# Designing a minibinder against a Ralstonia Immunity protein 30 domain-containing protein

The target is an Immunity protein 30 domain-containing protein from Ralstonia.

Target sequence: MRWRLAYGMRVASIDKMASISKCGRNCKSLFDKTRTPFPASLRSNEMTTGNLEILLEKLRKAVTEEASVAAIDAALFSLSSYHSPQSIEVMLGLLDDSFDADEGMFSLIHAAEAFDDSVYVEHMLVALPSLKNKAPKWSSIIMMRAINNQTTRDALVKAVRAAGPEVKQAVMWLCEKINQRSVEFVSKTLPVMLAAK

Starting binder: SSPYVDDDDRELLKKFIEYVQTGEKEALERAKAKYEEFAAKHGNDPKAPNGARHIKLIKDLKPLLAMEPEEMEEAFAKVFAKIGD

A model of the two together, with the target as the first chain:
Amino acid sequence: MRWRLAYGMRVASIDKMASISKCGRNCKSLFDKTRTPFPASLRSNEMTTGNLEILLEKLRKAVTEEASVAAIDAALFSLSSYHSPQSIEVMLGLLDDSFDADEGMFSLIHAAEAFDDSVYVEHMLVALPSLKNKAPKWSSIIMMRAINNQTTRDALVKAVRAAGPEVKQAVMWLCEKINQRSVEFVSKTLPVMLAAK
Amino acid sequence: SSPYVDDDDRELLKKFIEYVQTGEKEALERAKAKYEEFAAKHGNDPKAPNGARHIKLIKDLKPLLAMEPEEMEEAFAKVFAKIGD
């Protein structure tokens, strides 16, 4: 009862965010398919560790300095041929509740979610302890997206069960916040919360 | 190991979660069966390792088995939130 009363307005917002993400996990494979760039662009994407850091810095500037969806998308396209799991924590770490255009934040999320579920959830969990404080709205959205997809949720449960106390605490905190905002998610957060205990 | 739940606690709670997720009669029957197994194993040994916690969980979960699915979900969430308090 208390959850329903506390979540009236916020429940509507979370439902909207979940609806926006309907294609997110299903569109994951489309982004993966674009990782095989044109033959000529493969050589421009032949990379060393130094080149990866240059492209990651370009992505950081696209979010923090340019604040432009087009710049974010261009930087993510340049990164896509690397398929480096290290990029996941950078992509998620750039989520910003104050960013005007949700589309730019979803571009970061979709790029991170393009990795296999076990790889994605591993790096997502590493990011969460800091991210839940810096960007609680987007942290809730990525958790809800992961929980809402069965194969991702199963990978998440396994990863959380094996995680350390700081990650488990962050996961518990986010799941409780999600439950306060959207009672319809309780049945999906419960297995994740059990893994975090 | 977790300071809040042991493996037996986890298996019991998983069955209740399955019922919360599905609302299906078979999931309720599995939760009842696991509850009876857990209560038989742990219900009379408060001095065993985790014994007080096991007895508290048995007491807190028992009323839920007679509830309708929608009421049971809310009640289970409250019991679950208190685990480790």

Every structure and binding outcome described here is predicted by computer rather than measured.

## Binder helix 4

What happens when E73D shortens an acidic side chain in the binder's helix 4?

The variant comes out far behind in the prediction. Binder E73 rests against target V186, but with aspartate the model cannot place the binder reliably. Glutamate's extra methylene may be needed to reach the valine. The starting design remains the template, the best design so far and the basis for the next round.

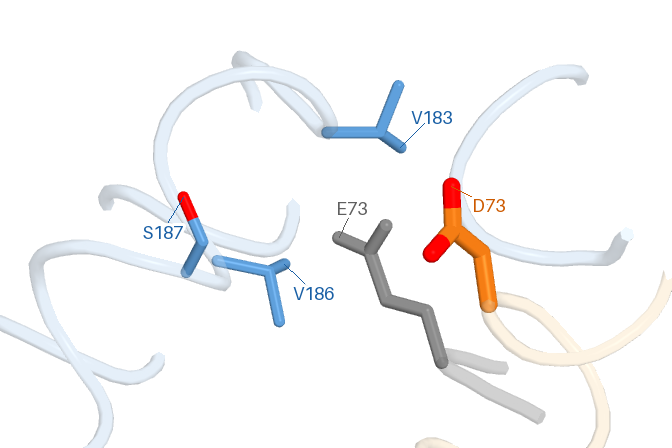
E73D laid onto the earlier pose near target V183, V186 and S187, with the old side chain gray, the new one orange and target residues blue. Dashes in these pictures mark polar contacts in a single prediction; only those that persist from model to model count as bonds in the text.

How does the binder fare with F80I, further along that helix?

It is far more likely to bind, by the model, and becomes the template. Binder F80 touches target L190, M193, L194 and K197, whereas I80 keeps only M193. Elsewhere, binder V20 now meets target L190, while binder A81 touches target E176 and makes a backbone hydrogen bond to target K197. Removing the bulky ring may let the surrounding residues settle closer.

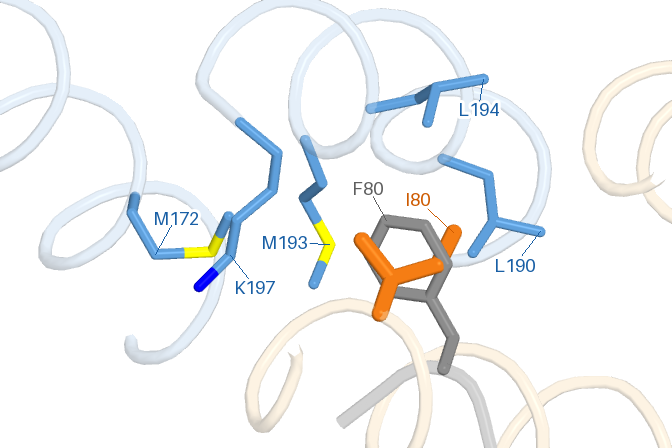
F80I with target M172, L190, M193, L194 and K197.

## The N-terminal loop and helix 1

What does V5W do in the binder's N-terminal loop?

It falls behind the template in the prediction and is dropped. Binder V5 touches target K197, and tryptophan reaches target L194 as well. Other contacts also appear, but binder S2 loses its hydrogen bond to the target K197 backbone and binder A81 leaves target E176. Accommodating the large ring may cost more than it gains.

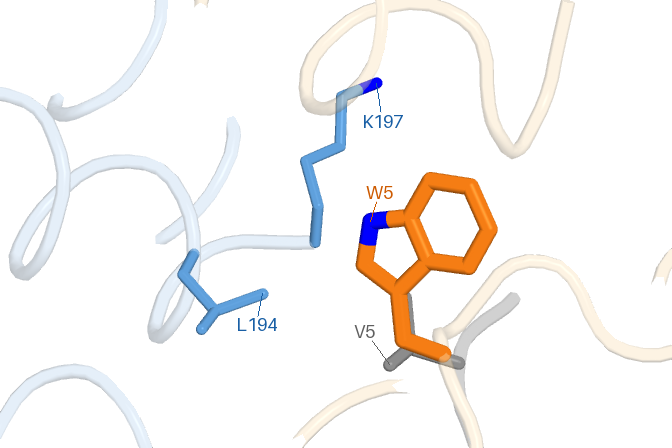
V5W beside target L194 and K197.

Does reversing a charge in binder helix 1 with K14E matter?

Yes, the variant comes out ahead in the prediction and is carried forward. Binder K14 starts out near target R161, which is also positive, while E14 only grazes target L194. No new salt bridge appears, so relief of repulsion is a plausible explanation. Binder I80 also gains contact with target L194, although binder A81 loses target E176.

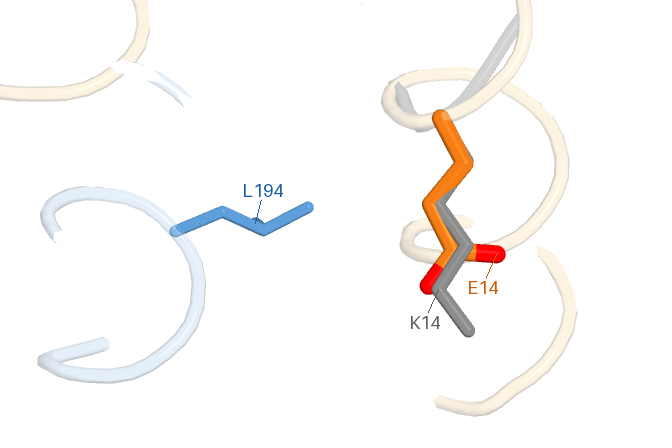
K14E beside target L194.

## The target-facing side of helix 4

What follows when A81F puts a ring on binder helix 4?

The prediction is about level with the template, so alanine stays. Both residues hydrogen-bond through their backbone to target K197, and phenylalanine also lies against target M172 and E176. Covering that extra surface brings no evident benefit.

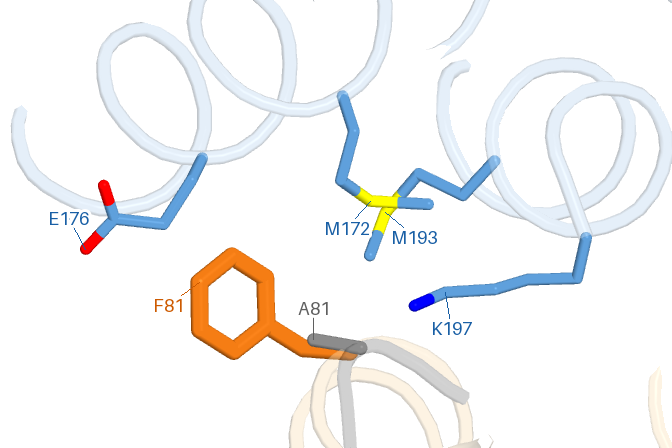
A81F with target M172, E176, M193 and K197.

And when F76L takes a ring off the same helix?

By the model, this variant is more likely to bind, and it becomes the template. Leucine keeps phenylalanine's contact with target L190. Binder E73 gains target S187 and binder A77 gains target M193, while binder V20 loses target S187 and L190. The smaller hydrophobic side chain may allow helix 4 to sit more snugly.

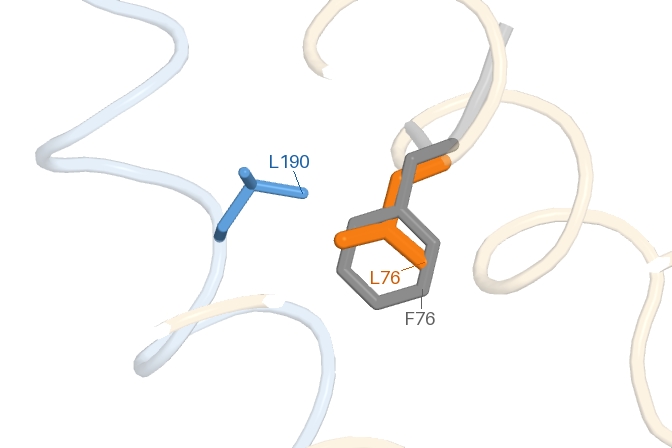
F76L against target L190.

## The N-terminal loop and helix 2

How does V5F in the binder's loop compare with the template?

It comes out behind in the prediction, and valine is kept. In this template binder V5 already touches target L194 and K197. Phenylalanine touches the same residues, but neighboring binder Y4 loses target K197. As with tryptophan, a ring here may disturb the way the loop lies.

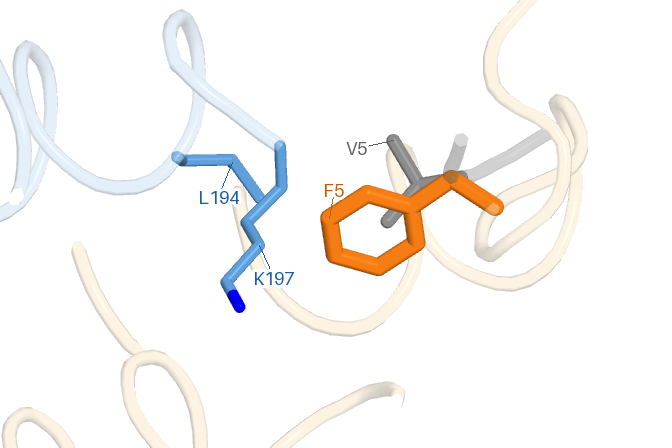
V5F with target L194 and K197.

What is the effect of an acid next door, through Y4E?

The predicted chance of binding hardly moves, and the template stands. Binder Y4 lies against target K168 and K197, whereas E4 touches only K197 and forms a salt bridge with it. Binder R10 gains target L194, and binder E74 loses target V183. These changes may cancel, and exposed salt bridges often add little because water competes for the charges.

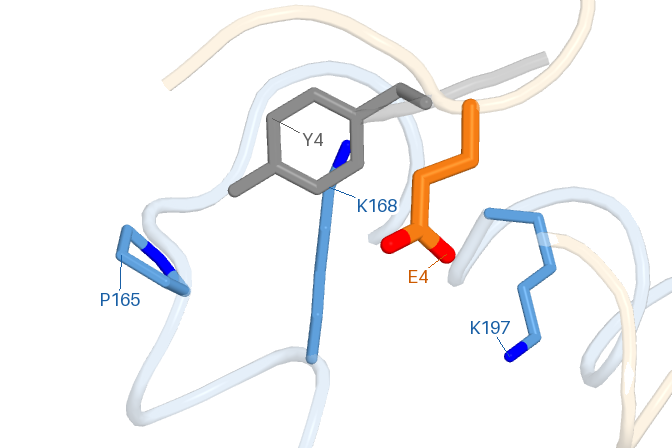
Y4E near target P165, K168 and K197.

Does removing the hydroxyl with Y4F make a difference?

The two designs are roughly tied in the prediction, so tyrosine remains. Binder F4 gives up tyrosine's contact with target K168 and only brushes target K197. Together with the previous round, this suggests that little depends on tyrosine's particular contacts.

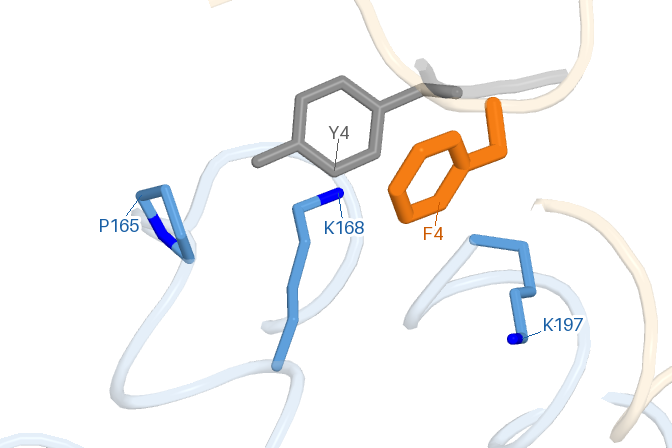
Y4F near target P165, K168 and K197.

What about K25E, a charge reversal in binder helix 2?

The variant is about as likely to bind, by the model, and is not adopted. Neither lysine nor glutamate makes a lasting contact with the target here. Unlike binder position 14, this site appears to have no repulsion from the target to relieve.

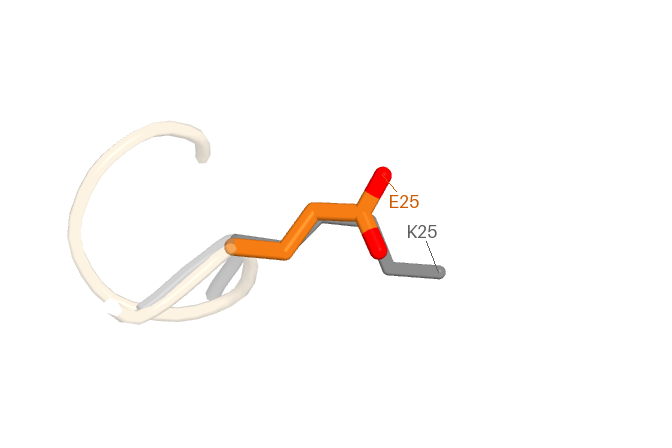
K25E, with no target residue close enough to draw.

## Around target L194 and K197

How does the binder's loop respond to V5D?

The design is less likely to bind, by the model, and is set aside. Binder V5 touches target L194 and K197, but aspartate holds no steady contact. Binder R10 gains target L194, evidently without making up the loss. A short, charged side chain probably suits neither the leucine nor the hydrocarbon stem of the lysine.

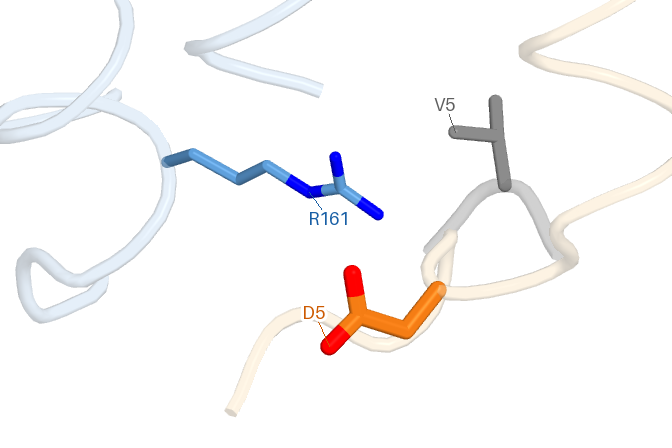
V5D with target R161, the old binder laid onto the new pose.

What comes of enlarging a hydrophobic residue in binder helix 1 with L13F?

The variant lands far behind in the prediction, so leucine stays. Phenylalanine touches target L194 just as leucine does, but the binder shifts. Binder Y4 loses target K197, binder R10 loses its hydrogen bond to that lysine's backbone, and binder E74 leaves target V183. The ring seems too bulky for the original fit.

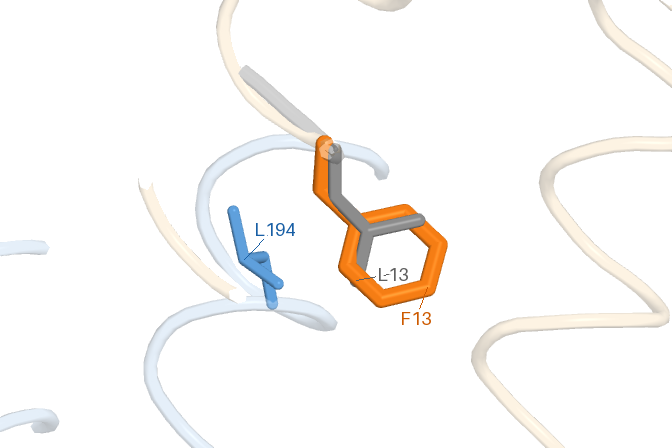
L13F against target L194.

Where does V5E, with a longer acid than aspartate, leave the binder?

It trails the template in the prediction and is discarded. Glutamate loses valine's contacts with target L194 and K197 and finds no stable replacement. Binder R10 gains contact with target L194 but loses its hydrogen bond to the target K197 backbone. Both acids thus point to a need for a nonpolar residue here.

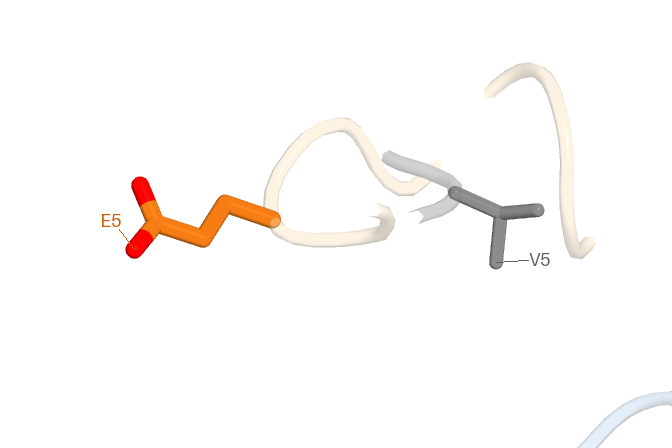
V5E, the old binder laid onto the new pose, with no target residue close enough to draw.

What does I83L change in the binder's C-terminal loop?

The prediction stays about even, and isoleucine is retained. Leucine preserves the backbone hydrogen bond to target K197 and also leans against that residue. Binder S2 gains a hydrogen bond to the target K197 backbone, while binder A77 loses target M193. A position that works through its backbone may readily tolerate such a mild substitution.

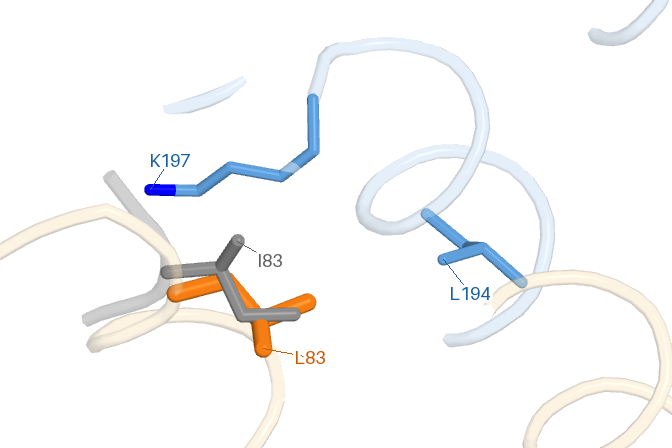
I83L with target L194 and K197.

How does L13Y in binder helix 1 turn out?

By the model, it is far less likely to bind, and the template is unchanged. Binder L13 touches target L194, whereas tyrosine meets target L190 with the binder in a different pose. Since phenylalanine also fares badly, the ring's size and shape are a likelier cause than the hydroxyl alone.

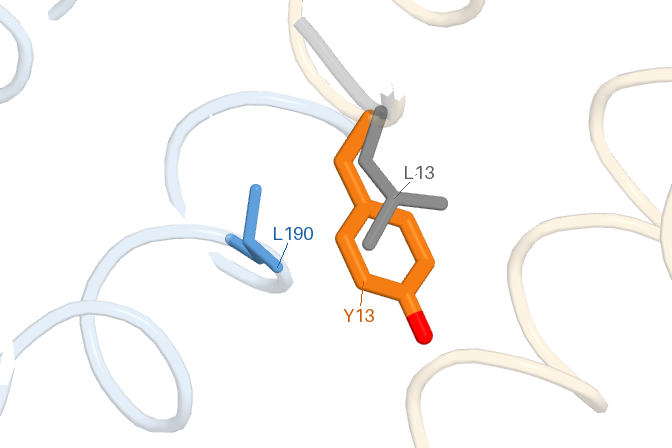
L13Y with target L190, the old binder laid onto the new pose.

## The whole interface

The best design carries F80I, K14E and F76L. It comes out far ahead of the start in the prediction, with a confidently modelled interface.

Final binder: SSPYVDDDDRELLEKFIEYVQTGEKEALERAKAKYEEFAAKHGNDPKAPNGARHIKLIKDLKPLLAMEPEEMEEALAKVIAKIGD

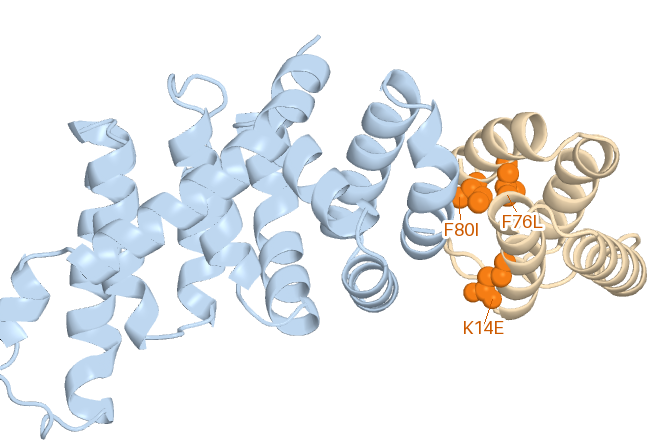
The final complex, with the target pale blue, the binder pale orange and the K14E, F76L and F80I side chains as orange spheres.

The predictions favor aliphatic side chains over the target's hydrophobic patch of L190, P191, M193 and L194. Binder V5, L13, I17, L76 and I80 cover it. Aromatic residues fare worse at binder positions 5, 13, 76 and 80, especially 13 and 80, and acids also do worse at position 5.

Around the patch, the predictions favor glutamate over lysine at binder position 14, where lysine sits near target R161. They strongly favor glutamate over aspartate at binder position 73, against target V186 and S187. Binder R10 and Q21 hydrogen-bond to the target backbone, though like I17 they are never varied, and the backbones of binder A81 and I83 hold target K197. The substitutions tried at binder positions 4, 25, 81 and 83 make little predicted difference, so added contacts alone are a poor reason to keep a change.